An asparagine on a helix of the target, a bacterial Dabb family protein, lies where two loops of the starting nanobody meet, and it forms backbone hydrogen bonds with both CDR1 and CDR3. Around it, the helical surface mixes glutamates with alanines, glycines and larger nonpolar residues. Every structure and outcome here is computed, not measured in a laboratory.

Target sequence: MFRHCVMFKWADDASDEAKAAVAAGLDELAKMDCVGSFKHGADAGLRDDNYDYVAVADFDSIAAYRTYATDPGHLEMIANVIRPAISSRVAVQYHYDG

Starting nanobody: QVQLQESGGGLVQAGGSLRLSCTTSGFTSKFFRLSWFRQAPGEEREFVGAITAAVGLTDYADSVKGRFTISRDNAKNTFYLQMNSLKTEDTAVYYCARSRYVDGRTVPDVWGQGTQVTVSS

Predicted complex (target, then binder):
Amino acid sequence: MFRHCVMFKWADDASDEAKAAVAAGLDELAKMDCVGSFKHGADAGLRDDNYDYVAVADFDSIAAYRTYATDPGHLEMIANVIRPAISSRVAVQYHYDG
Amino acid sequence: QVQLQESGGGLVQAGGSLRLSCTTSGFTSKFFRLSWFRQAPGEEREFVGAITAAVGLTDYADSVKGRFTISRDNAKNTFYLQMNSLKTEDTAVYYCARSRYVDGRTVPDVWGQGTQVTVSS
Repeated sequence: MFRHCVMFKWADDASDEAKAAVAAGLDELAKMDCVGSFKHGADAGLRDDNYDYVAVADFDSIAAYRTYATDPGHLEMIANVIRPAISSRVAVQYHYDG
Repeated sequence: QVQLQESGGGLVQAGGSLRLSCTTSGFTSKFFRLSWFRQAPGEEREFVGAITAAVGLTDYADSVKGRFTISRDNAKNTFYLQMNSLKTEDTAVYYCARSRYVDGRTVPDVWGQGTQVTVSS
């Protein structure tokens, strides 16, 4: 199993509508055949230095992840929905036994 | 292969309304950004507003906020610019374009042919 974890920090000027569009776009990406489990959500607010939002996607293989990562729809969603709404993105990707 | 065609331009009195259409073809993804621009004689093309497909997120230039609305007919691959409370300053050729964000700016890469809107006093 291969896991892709991404965390976002919202831009200072990101509207509630822009944040909701990120969540809706992630729901659409989760429908792709190459994606296994796909979870996302807002930070619970327990520490001031946490990032604001997380997306965690699971794939059966790195090849499935690469299909997702290079998909034109995924790239357009990043460019038109995610990037305008965020000020920072960090990621970790790792193998695990599912 | 990507094509855009505007229609619905014409003459309208100030305070009136007009709806422009943009028919699209050849798009391969559902997250594309569809933008409207306008160009008055002797001016640069000016951003009017945009919609990101699939998620329906819209944004508008300050000069048109509250008066113009962008929408989509999912069944017809058609996008609309509804223009209300028109002013003589809205007189321009209106273009639809496929675009994306690049460094906080809307950058078009495919343009329609344009449709003339004339607002008379």

Numbering runs sequentially along each chain rather than by an antibody scheme, and the target's asparagine is Asn80. Each mutant is made from the best design so far, the incumbent.

## Val55Ile

Binder Val55, in CDR2, rests against target Ala21 and Ala24. The Val55Ile mutant, set against the incumbent, is predicted to be a weaker binder. It has no reliable pose, but one plausible reading is that the helix lies too close to admit another carbon. Valine stays.

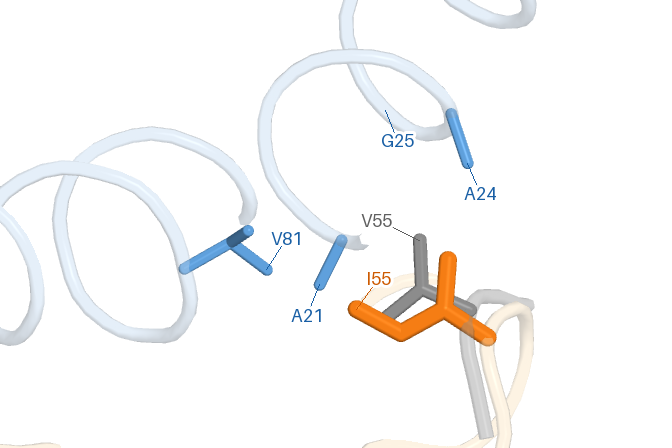
Val55Ile with target Ala21, Ala24, Gly25 and Val81, showing the old side chain in gray, the new in orange and target residues in blue. The close-ups each come from a single predicted structure, whose polar contacts are dashed; only those that persist from model to model count as bonds in the text.

## Leu57Val

Further along CDR2, Leu57 lies across target Glu17, Ala18 and Ala21. Introducing Leu57Val lowers the predicted affinity. Valine still meets Glu17 and Ala21 but loses Ala18, probably because it is too short to cover the patch. Leucine is retained.

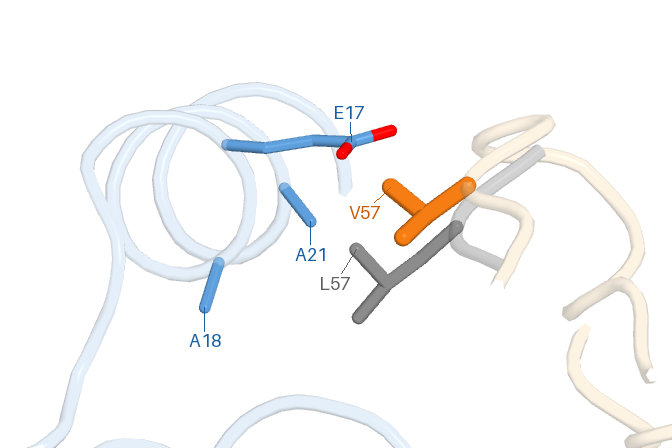
Leu57Val beside target Glu17, Ala18 and Ala21.

## Phe31His

In CDR1, Phe31 nestles among target Gly25, Glu28, Leu29, Gly73, Glu76 and Met77, and makes a backbone hydrogen bond to Asn80. The binder bearing Phe31His is expected to engage the target far less tightly than the incumbent does, and is set aside. Its placement is uncertain. The glycines likely leave a hollow between the helices that suits a nonpolar ring better than the smaller, polar imidazole.

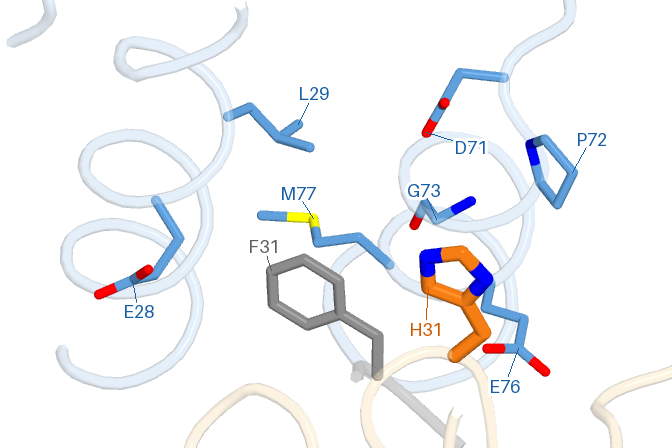
Phe31His laid onto the incumbent's pose, with target residues including Leu29, Gly73 and Met77.

## Phe31Asn

Phe31Asn replaces the same ring, seated against target Leu29 and Met77, with a short amide. The computed consequence is greatly weakened binding. No dependable arrangement emerges; asparagine presumably underfills the hollow and is costly to strip of water. The incumbent stands.

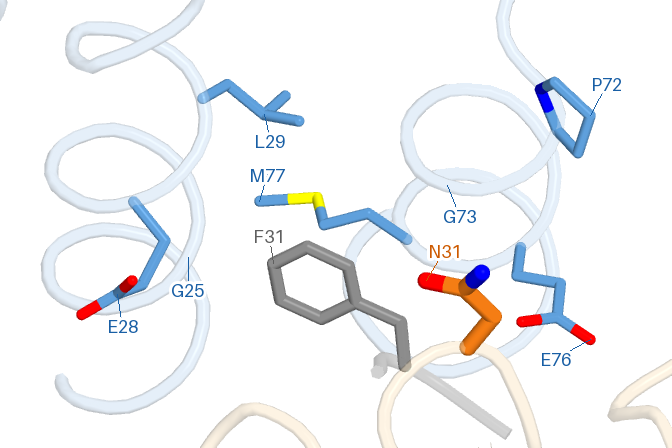
Phe31Asn overlaid on the incumbent's pose, near target Gly25, Leu29, Gly73 and Met77.

## Arg33Gly

Arg33 of CDR1 leans on target Asn80. With Arg33Gly, the binder is predicted to grip the target far worse. The mutant cannot be placed with confidence. Removing the side chain may cost both the Asn80 contact and support for neighboring loops, and arginine stays.

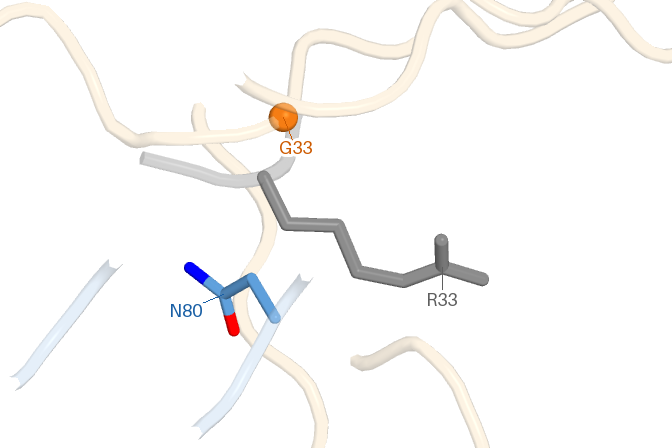
Arg33Gly next to target Asn80.

## Tyr101Trp

Tyr101, in CDR3, touches target Asn80 and Pro84 and has a backbone hydrogen bond to Asn80. Tyr101Trp, placed in the incumbent, seems inconsequential for modelled binding. Tryptophan keeps the hydrogen bond and the Pro84 contact but loses the packing against Asn80. The larger ring apparently offers no net gain and is not adopted.

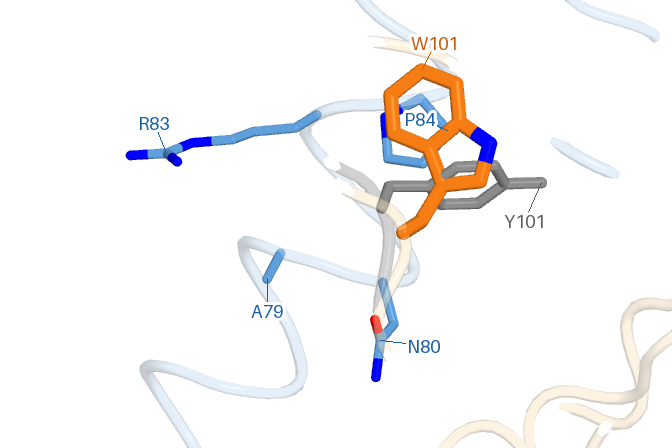
Tyr101Trp with target Ala79, Asn80, Arg83 and Pro84.

## Phe31Lys

Phe31Lys puts a flexible, positive side chain in place of the CDR1 ring, whose target neighbors include Glu28 and Glu76. Compared with the incumbent, this mutant is a far weaker predicted binder and is dropped. It yields no trustworthy pose. The nearby glutamates probably cannot repay the loss of the ring and the burial of a charge.

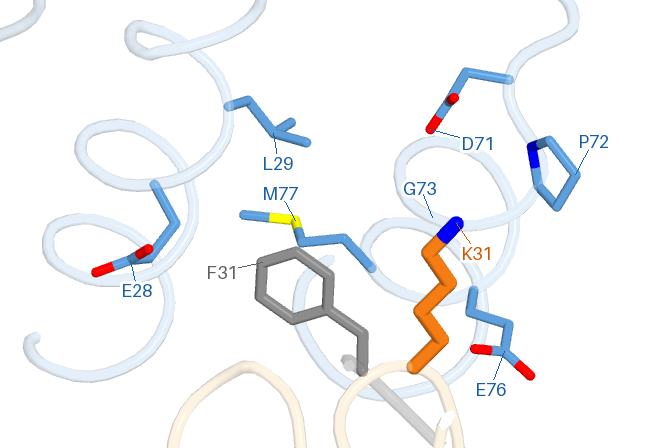
Phe31Lys superimposed on the incumbent's pose, among target Glu28, Leu29, Glu76 and Met77.

## Val55Trp

Val55Trp brings a large indole to the CDR2 position facing target Ala21 and Ala24. Introducing it sharply lowers the computed affinity, so valine remains. The new contacts are unresolved, but crowding would fit both this result and the milder loss with isoleucine.

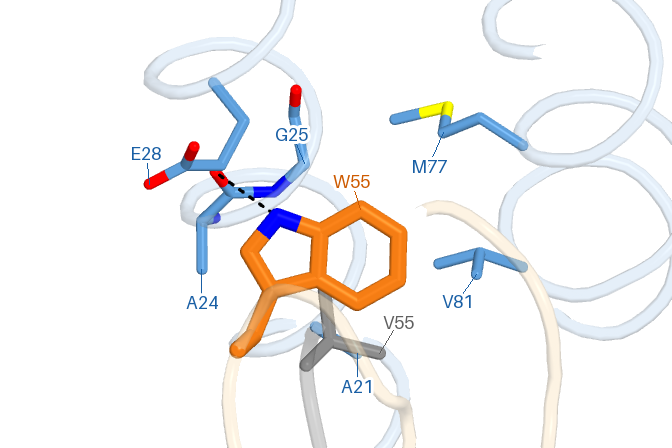
Val55Trp amid target Ala21, Ala24, Gly25, Glu28, Met77 and Val81.

## Arg100Trp

Arg100 of CDR3 only grazes target Asn80. The binder bearing Arg100Trp is predicted to engage the target more tightly than the incumbent does, and takes its place. Trp100 lies against target Glu76 and Ala79, likely covering surface that arginine leaves unused. Elsewhere, binder Ser29 gains contact with target Pro72 and binder Phe31 adds a backbone hydrogen bond to Glu76, while binder Val55 loses touch with Ala24.

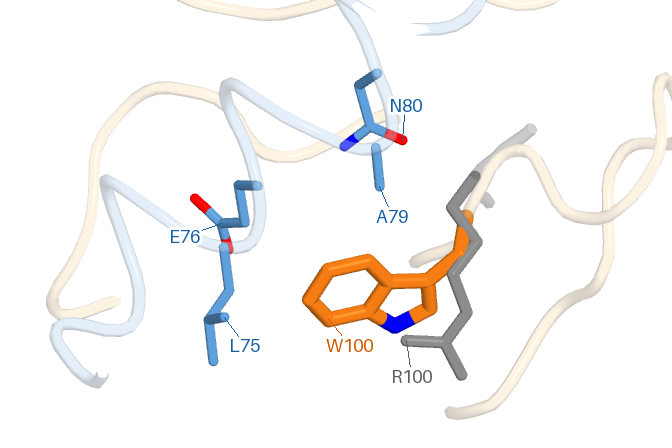
Arg100Trp alongside target Leu75, Glu76, Ala79 and Asn80.

## Phe32Lys

Phe32, in CDR1, meets the target through a backbone hydrogen bond to Glu76. The predicted consequence of Phe32Lys is severely weakened binding, and the mutation is discarded. No pose is well defined. A backbone contact does not explain such sensitivity to the side chain; the ring may help hold the loop in shape.

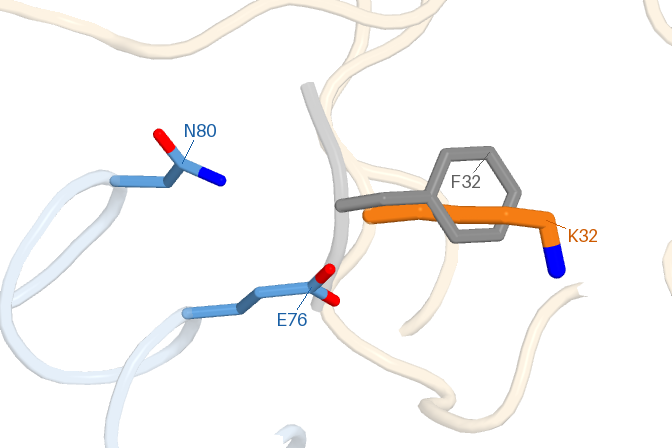
Phe32Lys near target Glu76 and Asn80.

## Tyr101Ile

In the incumbent, which now carries Trp100, Tyr101 touches target Pro84 and keeps its backbone hydrogen bond to Asn80. With Tyr101Ile, the binder is expected to grip the target better. Isoleucine preserves both interactions and also presses against Asn80, suggesting that a compact, branched side chain fits more snugly than either aromatic ring. This mutant becomes the incumbent.

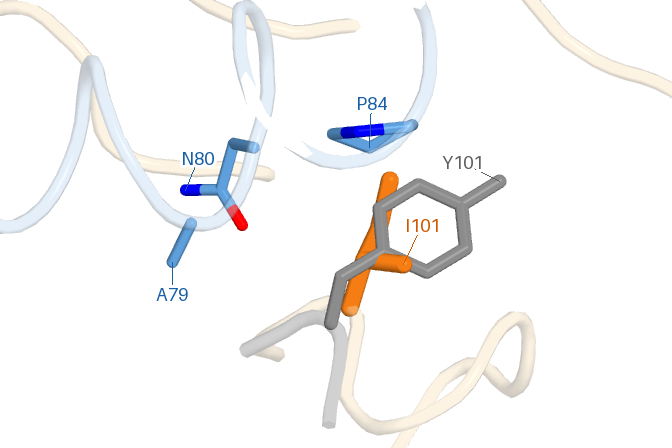
Tyr101Ile beside target Ala79, Asn80 and Pro84.

## Val107Arg

Val107 belongs to CDR3 but makes no persistent contact with the target. Val107Arg appears to make little difference to predicted binding. Arginine likewise finds no steady partner, probably because the position lies outside the interface. The incumbent is unchanged.

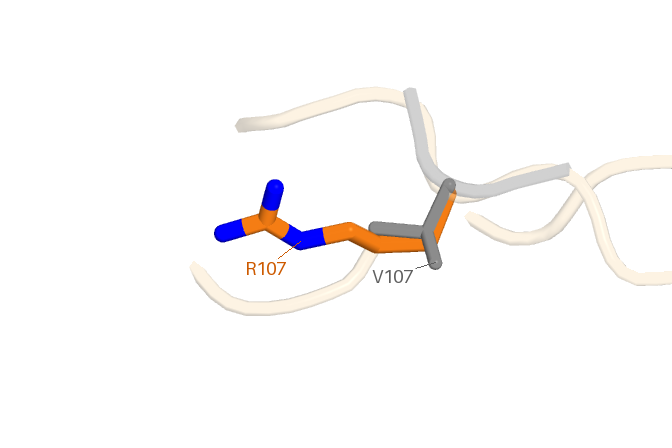
Val107Arg, with no target residue close enough to be drawn.

## Phe32Ile

Phe32Ile places an aliphatic side chain at the CDR1 position that has a backbone hydrogen bond to target Glu76. Set against the incumbent, the mutant is computed to be a weaker binder and is not kept. The hydrogen bond survives, binder Phe27 reaches target Pro72, and binder Arg98 forms a salt bridge with Glu76, but binder Phe31 loses its backbone bond to Glu76. These shifts suggest that the ring organizes its surroundings, and show that new contacts need not mean a better design.

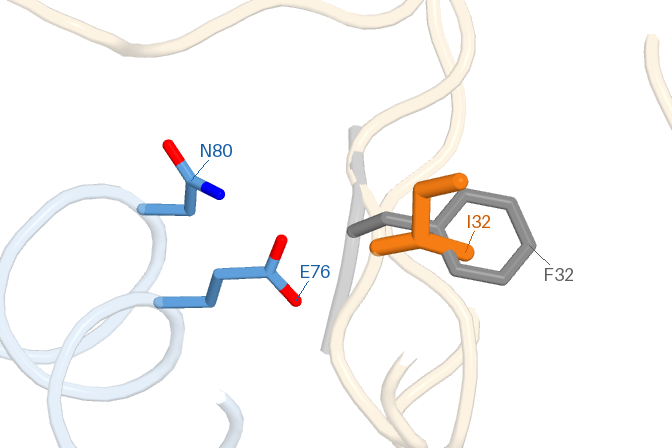
Phe32Ile with target Glu76 and Asn80.

## Arg33Leu

Arg33Leu substitutes a shorter, nonpolar side chain for the CDR1 arginine resting on target Asn80. Introducing it greatly lowers the expected affinity. Leucine scarcely reaches Asn80, and again binder Arg98 pairs with target Glu76 while Phe31 loses its backbone bond there. Together with the glycine result, this suggests a need for arginine's length or polar tip. Arg33 is retained.

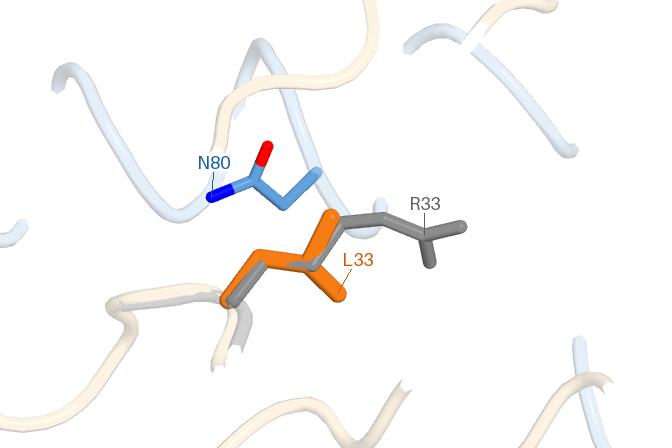
Arg33Leu beside target Asn80.

## Thr52Val

Thr52, in CDR2, just brushes target Asn80 and Val81. The binder bearing Thr52Val is modelled as engaging the target more tightly than the incumbent does. Val52 settles against target Val81. Exchanging a hydroxyl for a methyl changes size very little, so the gain probably reflects a better match to a nonpolar neighbor. The mutation is carried forward.

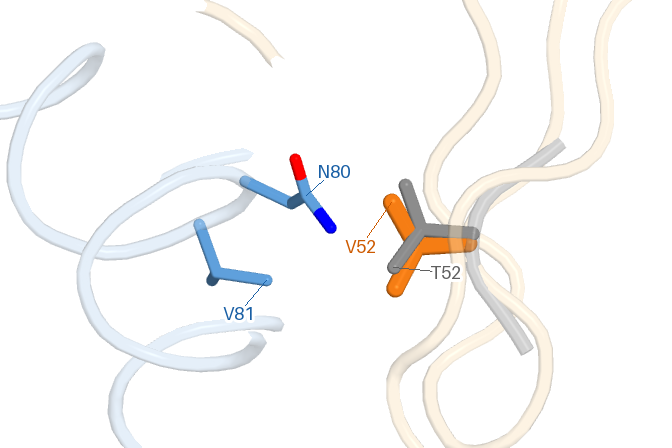
Thr52Val next to target Asn80 and Val81.

## Val55Thr

In the current incumbent, Val55 again touches both Ala21 and Ala24 of the target. The computed consequence of Val55Thr is greatly weakened binding, and valine stays. Threonine holds only Ala21. Binder Leu57 loses Ala21, Ser29 loses Pro72, and Phe31 loses its backbone bond to Glu76. Since threonine resembles valine in shape, polarity is the likely cause: this position seems to require a side chain that is both small and nonpolar.

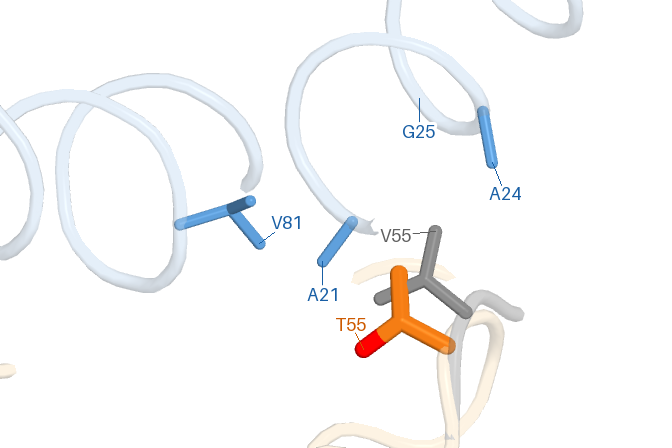
Val55Thr with target Ala21, Ala24, Gly25 and Val81.

## The final design

The best design is Thr52Val/Arg100Trp/Tyr101Ile. It is predicted to bind far better than the starting nanobody, and its interface is modelled with confidence.

Final sequence: QVQLQESGGGLVQAGGSLRLSCTTSGFTSKFFRLSWFRQAPGEEREFVGAIVAAVGLTDYADSVKGRFTISRDNAKNTFYLQMNSLKTEDTAVYYCARSWIVDGRTVPDVWGQGTQVTVSS

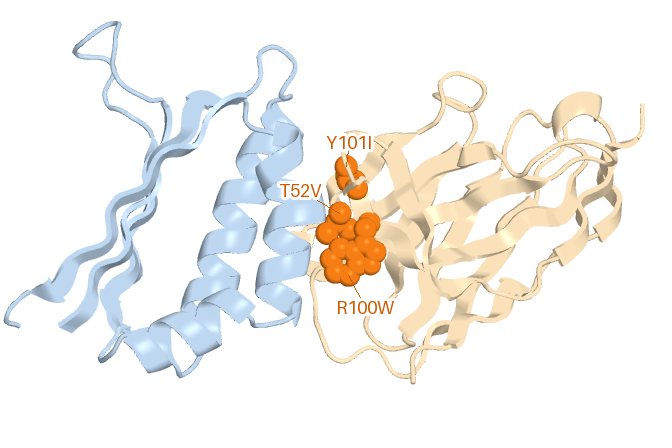
The whole final complex, with the target in pale blue, the binder in pale orange and the side chains of Thr52Val/Arg100Trp/Tyr101Ile as orange spheres.

## What the target wants

The predictions favor a CDR1 anchored by Phe31 between the target's helices, with phenylalanine at binder position 32 and arginine at 33. Binder Ser29 hydrogen-bonds to target Glu76 and binder Lys30 forms a salt bridge with target Glu28, although neither is tested by mutation.

In CDR2 they favor nonpolar side chains of closely matched size: valine at 52 against target Val81, valine at 55 against Ala21 and Ala24, and leucine at 57 spanning Glu17, Ala18 and Ala21. In CDR3 they favor a broad tryptophan at 100 over target Glu76 and Ala79, and a compact isoleucine at 101 against Asn80 and Pro84.

The changes to avoid, by the same predictions, are polar or charged replacements at binder position 31, loss of the ring at 32 or the arginine at 33, added bulk or a hydroxyl at 55, and shortening at 57.